# A nanobody against an Sm domain protein

A phenylalanine, set between two aliphatic residues on a strand, marks the middle of this binding site. It belongs to the target, an Sm domain-containing protein from Tubulinosematidae. Every structure and binding outcome described here comes from a model, and none has been measured.

Target sequence: MPATNIFESFINKEISVKTQDTMYYGKLISIDGYLNCILENSTIVFNNNELKEDVLFIKGASIDHISIK

Starting nanobody: EVQLQASGGGFVQPGGSLRLSCAASGYTIGDHPMGWFRQAPGKEREFVSAIDSDSDDPTYYADSVKGRFTISRDNSKNTVYLQMNSLRAEDTATYYCAPVRKVSGGGDVSGYDYWGQGTQVTVSS

Predicted structure:
């Protein structure tokens, strides 16, 4: 059973999400108790590259941490 | 060749309901997360709802529609639905269905960058 998700207060804020080797920046639209989340207007930063995505779904199992940008 | 056909839009009074459908061909709906998006004239396209392809089909909603809209999927009909209840004037937009790009274990991003045809929803008294 998922725990109460303290990251719900981050909804509609610009956040950063760290996975193993990649940073994701964007507006947090939705998140569940397993940290699966939806980002809007996302920037993906990997090595020296930046990619843009309108909407990105990130599985919580991939996430090292989430921060307010 | 992939085709996504959104339908079910129309004119409705505030407080009313509509059910949108997104039928797919050349693409299996249950293999990847699917989403609904909307765009009002003069505004950027925005996320409405998504349904994941994992077991139990987890669902996600923008705050502005949470509690009023329900996404669902029927894999036997290769179709995704959006039940829209308690409609408001600000829900007026063209609604689109599309695959949602996904980051999973290992940080890999997967999915198609394809947009189907939209269906117009107009909420007006």
């Amino acid at each position: 059973m998922p725990a109460t998700n303290i990251f719900e207060s981050f909804i509609n804020k610009e956040i950063s999400v760290k996975t193993q080797d990649t940073m994701y920046y964007g507006k947090l639209i939705s998140i569940d108790g397993y940290l699966n989340c939806i980002l809007e207007n996302s920037t993906i930063v990997f090595n020296n590259n930046e990619l843009k995505e309108d909407v990105l779904f990130i599985k919580g199992a991939s996430i090292d941490h989430i921060s307010i940008k | 060749e992939v085709q996504l056909q959104a339908s079910g839009g129309g004119f409705v009074q505030p407080g009313g309901s509509l059910r949108l459908s997104c039928a797919a061909s050349g693409y299996t709906i249950g293999d990847h997360p699917m989403g609904w998006f909307r765009q009002a004239p003069g505004k950027e396209r925005e996320f409405v709802s998504a349904i994941d392809s994992d077991s139990d089909d987890p669902t996600y909603y923008a705050d502005s529609v949470k509690g009023r809209f329900t996404i669902s999927r029927d894999n036997s009909k290769n179709t995704v639905y959006l039940q829209m209840n308690s409609l408001r004037a600000e829900d007026t937009a063209t609604y689109y269905c599309a695959p949602v790009r996904k980051v999973s274990g290992g940080g890999d991003v997967s999915g198609y960058d394809y947009w189907g045809q939209g269906t117009q929803v107009t909420v007006s008294s």

Numbering runs sequentially along each chain, not by an antibody scheme. The phenylalanine is the target's F57, and the binder's CDR3 pairs with its strand through backbone hydrogen bonds. Each variant is made from the running best, initially the starting nanobody, and compared with it.

## Around target F57 and the CDR2 loop

The binder's V100, in CDR3, only grazes target V55 and F57. True or false: V100->I is predicted to cost some binding? False; predicted binding is about the same, and the mutation is not kept. Isoleucine rests more fully against F57, but binder S104 loses its backbone hydrogen bond to target S62, so the changes may offset each other.

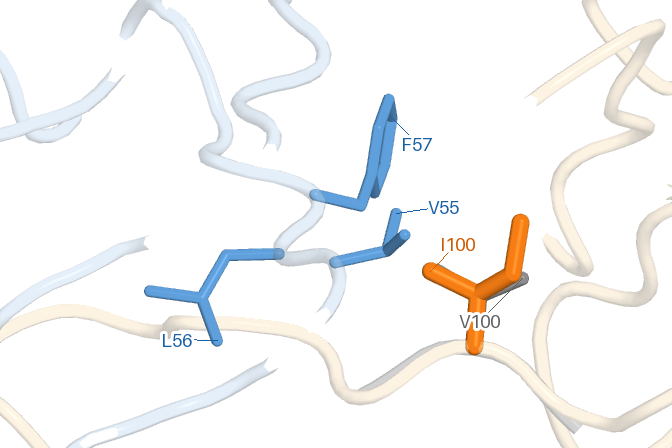
V100->I beside target V55, L56 and F57, with the old side chain gray, the new one orange and target residues blue. In every panel, a dashed line is a polar contact in that particular model; the discussion ignores those that don't recur across predictions.

The binder's P58, in CDR2, has no stable contact with the target. If the running best acquires P58->T, which way would predicted binding move? Downward, most likely, so proline stays. Threonine only brushes target D32, which does not explain the decline. Proline's rigid ring may help hold the loop in shape.

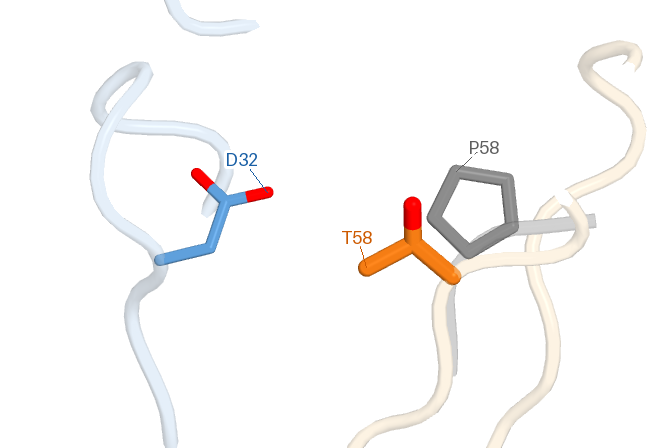
P58->T near target D32.

The binder's D54, also in CDR2, forms a salt bridge with target K59. If we make D54->W, do we lose predicted affinity? Yes, it falls, and aspartate stays. Tryptophan lies against K59 but cannot balance its charge. Binder V103 loses its backbone bond to K59, and S104 and G105 lose theirs to target S62. A new hydrogen bond from binder D63 to target N12 apparently cannot compensate.

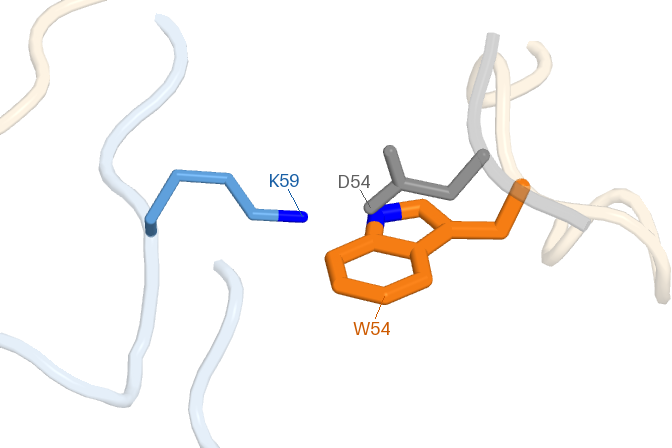
D54->W beside target K59.

## CDR3 along the target strand

The binder's V103 nestles among target Y24, L56 and I58 while its backbone bonds to F57 and K59. Is a colleague right to expect poorer binding from V103->L? Yes, predicted binding is far poorer, and the variant is dropped. The model finds no reliable placement for the binder. Leucine is longer and branches farther from the backbone, which may not suit a snug site.

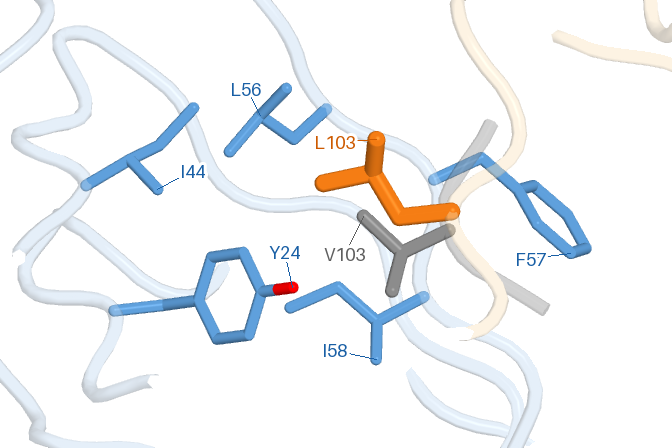
V103->L with target Y24, I44, L56, F57 and I58.

The binder's R101 makes a salt bridge with target E53 and a backbone bond with F57, near V103's hydrophobic seat. Which way does predicted affinity move with R101->Q and V103->T together? Sharply downward, so neither is kept. No trustworthy complex emerges. Glutamine removes the positive charge, and threonine brings a hydroxyl into nonpolar surroundings; either or both could be responsible.

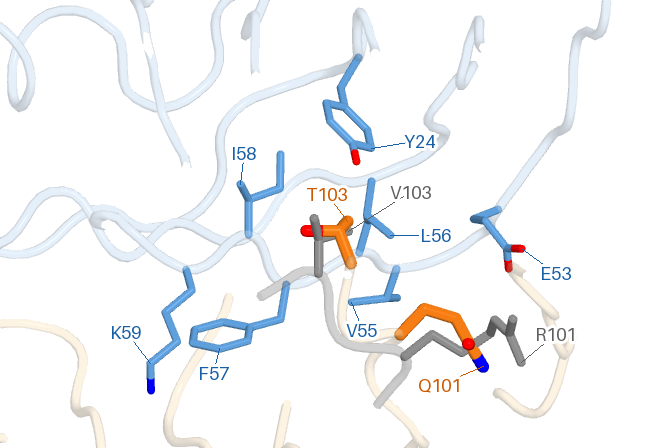
R101->Q and V103->T with target Y24, E53 and the V55 to K59 stretch.

The binder's D52 touches target F57 and forms a salt bridge with K59, while V103 sits against Y24, L56 and I58. With D52->Q and V103->W, is predicted binding stronger or weaker? Much weaker, and both are discarded. The model cannot settle on a bound arrangement. Lost charge pairing and tryptophan's bulk are plausible causes that this variant cannot separate.

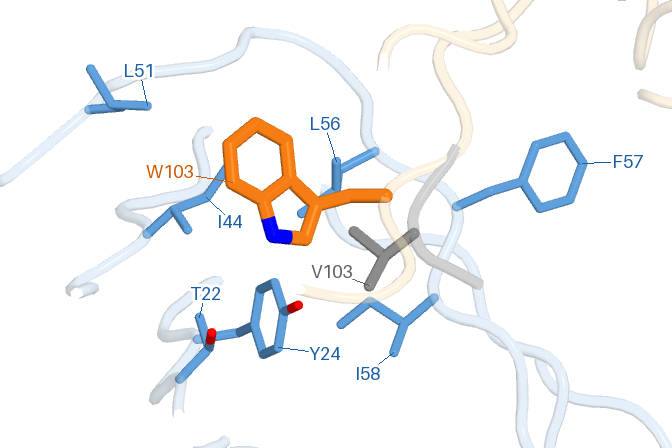
V103->W with target residues including Y24, L56, F57 and I58.

The binder's V109, later in CDR3, skims target Y24, I44 and L56. True or false: V109->A is expected to cost some binding? False; predicted binding is retained, and the running best is unchanged. Alanine makes no lasting contact, suggesting that this side chain contributes little. Binder R101 and S104 gain contact with target L56 and K59 respectively, while G105 loses its bond to target S62.

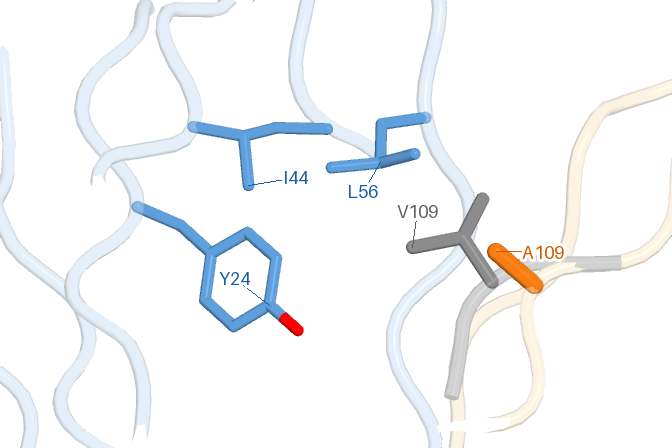
V109->A near target Y24, I44 and L56.

The binder's K102 lies against target F57 and K59. Supposing the running best acquires K102->V, where would predicted binding go? Upward, most likely, and this variant becomes the running best. Valine touches the same residues, so the contacts alone do not explain the gain. It may help by removing a positive charge beside K59, and its beta-branched shape favors the extended backbone that strand pairing needs.

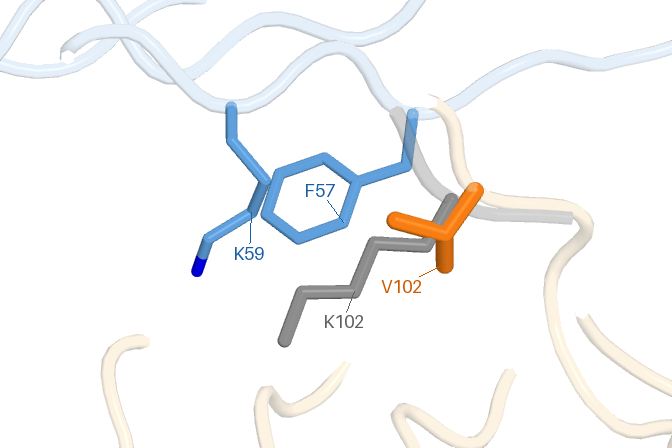
K102->V beside target F57 and K59.

The binder's R101 pairs with target E53 and the F57 backbone, whereas its D108 has no consistent target contact. If we make R101->K and D108->L, do we lose predicted affinity? No, we gain it, and both mutations are carried forward. Lysine preserves the salt bridge and backbone bond and also fits closely against E53, while leucine stays clear of the target. A better fit at E53 or the removal of a negative charge might help, but neither mutation is tested alone.

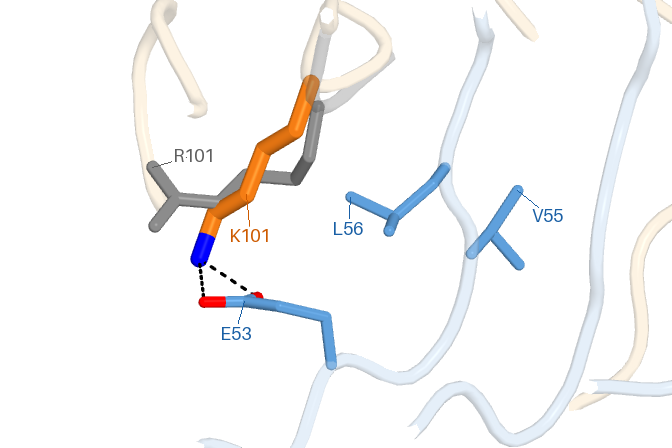
R101->K with target E53, V55 and L56.

## The rim of F57 and the CDR3 glycines

In the present running best, the binder's V100 already leans on target F57. Is our colleague justified in expecting V100->I to bind more poorly here? No, predicted binding is comparable, and valine stays. Isoleucine makes the same contact, so its extra carbon seems to add nothing useful.

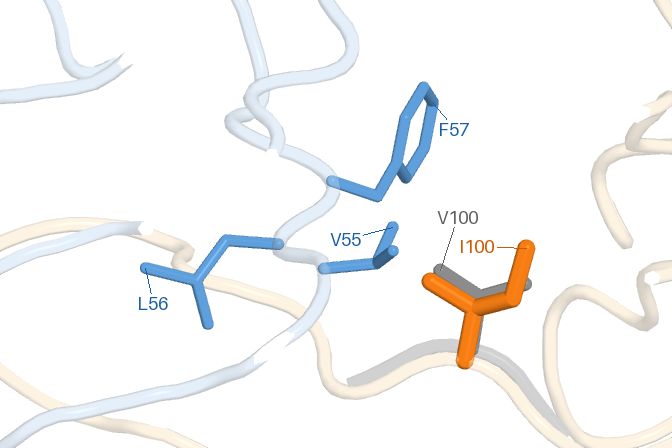
V100->I next to target V55, L56 and F57.

The binder's P33, in CDR1, also rests against target F57. In which direction does predicted affinity move with P33->A? It stays put, and proline is retained. Alanine reaches F57 only lightly, which suggests that close packing from this position is not essential.

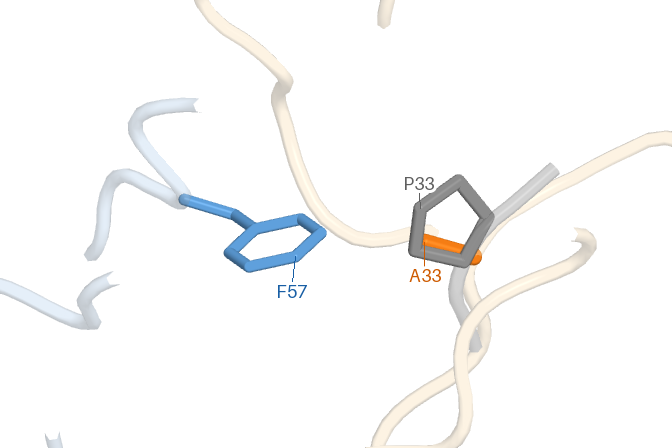
P33->A beside target F57.

The binder's G106 makes only glancing contact with target T19, D21 and T22. Which word fits the predicted binding of G106->R, stronger or weaker? Stronger, making this the new running best. Arginine forms a salt bridge with target D21 and lies along Q20 and D21, while its backbone bonds to T19, Q20 and D21. Anchoring CDR3 to this acidic turn probably outweighs the contacts lost between binder Y60 and target S30 and between binder S104 and target K59.

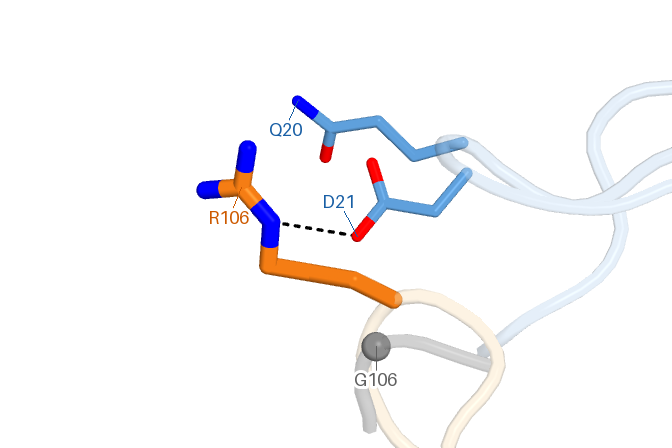
G106->R with target Q20 and D21.

The binder's P33 touches target F57, and its K101 holds the E53 salt bridge and a backbone bond to F57. True or false: P33->M with K101->F would cost predicted binding? True, a great deal, and both are rejected. The model offers no dependable binding geometry. Phenylalanine cannot pair with E53's charge, and methionine may crowd F57, but the blame cannot be assigned.

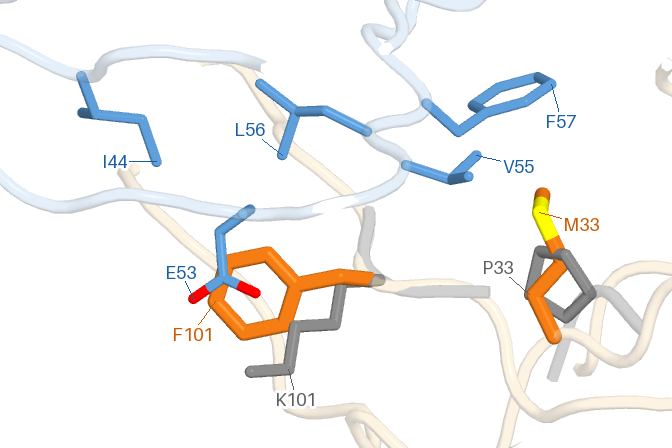
P33->M and K101->F with target I44, E53, V55, L56 and F57.

## The patch at target Y24, L56 and I58

The binder's V103 still sits against target Y24, L56 and I58, its backbone bonded to F57 and K59. Were the running best to acquire V103->I, which way would predicted binding move? Downward, most likely, so valine stays. Isoleucine keeps those contacts, and binder Y60 and D63 gain contacts with target S30 and N12 respectively. However, binder R106 lets go of target T19 and Q20, suggesting that even one extra carbon shifts the loop beyond it.

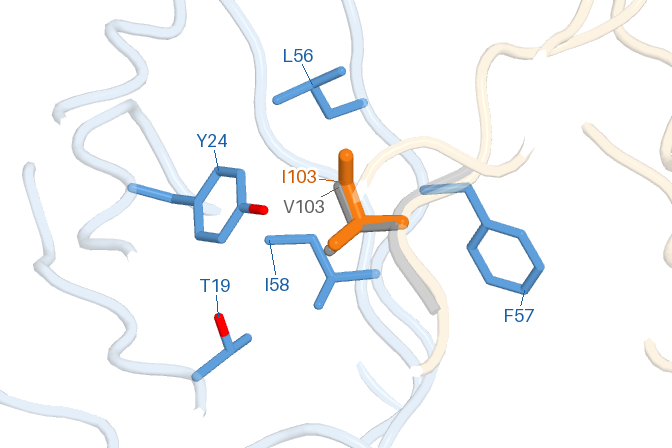
V103->I with target T19, Y24, L56, F57 and I58.

The binder's V103 occupies that patch, and its V109 grazes target Y24, I44 and L56. If we combine V103->I with V109->R, do we lose predicted affinity? Yes, it falls, and neither is adopted. Isoleucine holds valine's contacts, arginine finds no regular partner, and binder R106 again releases target T19 and Q20. This resembles V103->I alone, which is probably enough to account for the loss.

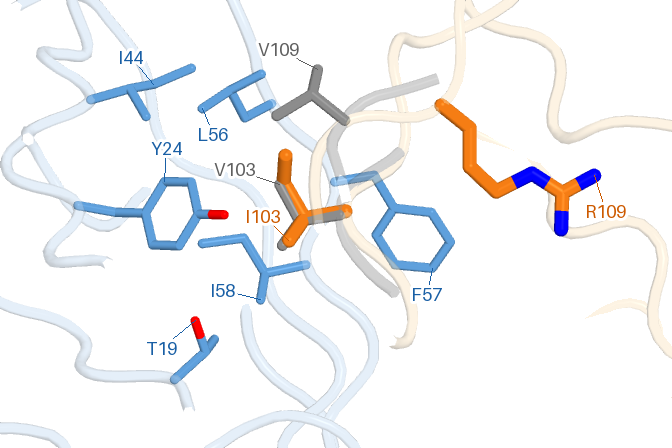
V103->I and V109->R with target residues including Y24, I44, L56 and I58.

The same binder valines, V103 seated in the patch and V109 skimming it, now become V103->Y and V109->L. Is our colleague right to expect poorer binding? Yes, the prediction is far poorer, and the running best stands. Tyrosine keeps the backbone bonds but leaves target I58, reaching I44 and hydrogen bonding to E53, while leucine just brushes K59. Binder S104 and G105 gain backbone bonds to target Y24 and D21 respectively, but R106 loses T19 and Q20. The ring probably displaces the loop, though leucine's share is unknown.

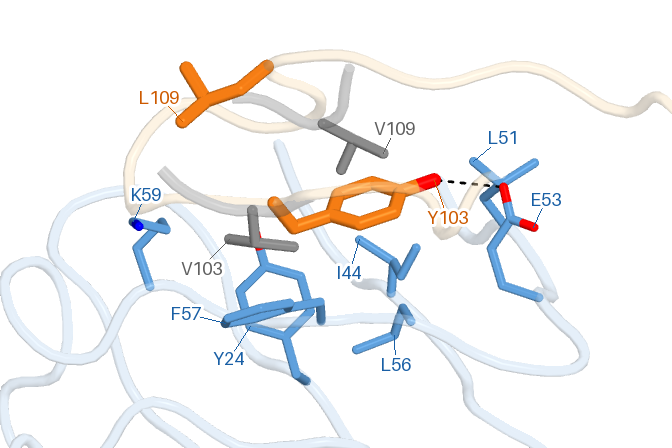
V103->Y and V109->L with target residues including Y24, I44, E53, L56 and K59.

With R106 in place, binder V103 touches target Y24, L56 and I58 and bonds to F57 and K59. Which way does predicted affinity move with V103->L in this setting? Steeply downward, and the mutation is dropped. Leucine retains only the Y24 contact and the F57 backbone bond. Binder G105 loses its bond to target S62, and R106 its bonds to T19 and Q20. The milder loss with isoleucine suggests that beta-branching matters as well as size.

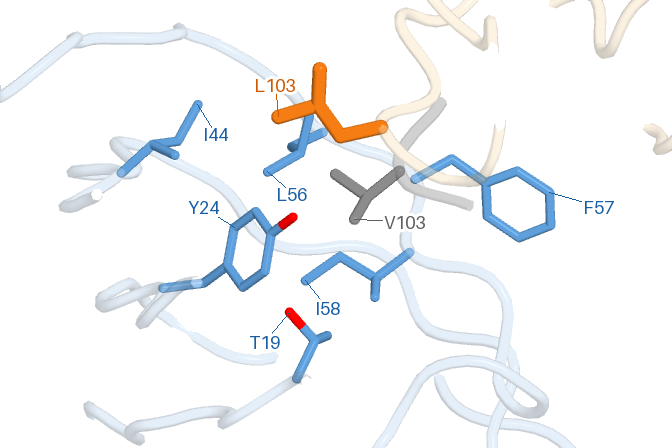
V103->L among target T19, Y24, I44, L56, F57 and I58.

## The whole interface

The overall best design carries R101->K, K102->V, G106->R and D108->L. It is predicted to bind far better than the starting nanobody, with a confidently modelled interface.

Final nanobody: EVQLQASGGGFVQPGGSLRLSCAASGYTIGDHPMGWFRQAPGKEREFVSAIDSDSDDPTYYADSVKGRFTISRDNSKNTVYLQMNSLRAEDTATYYCAPVKVVSGRGLVSGYDYWGQGTQVTVSS

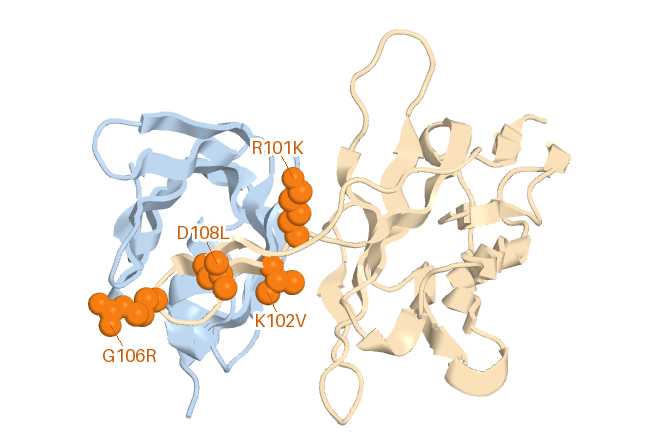
The final complex, with the target pale blue, the binder pale orange and the side chains that differ from the start as orange spheres.

The predictions favor a CDR3 that pairs its backbone with target F57 and K59 and sets a valine at binder position 103 against target Y24, L56 and I58. Every variant replacing that valine fares worse, even with isoleucine. They also favor valine over lysine at binder position 102, and arginine at 106 to engage target D21.

A positive residue at binder position 101 facing target E53, and aspartates at 52 and 54 facing K59, appear to suit the site, although only 54 has its charge removed in isolation. Proline is preferred to threonine at 58. The binder's framework residues F37, F47 and Y60 cover target I29, I38, V55 and F57 with aromatic side chains, but their importance is untested.

Modest changes at binder positions 33, 100 and 109 are tolerated without predicted gain. What the predictions advise against is extra bulk at 103, giving up charge pairs, and mutations that loosen CDR3's hold on the target's T19 to D21 turn.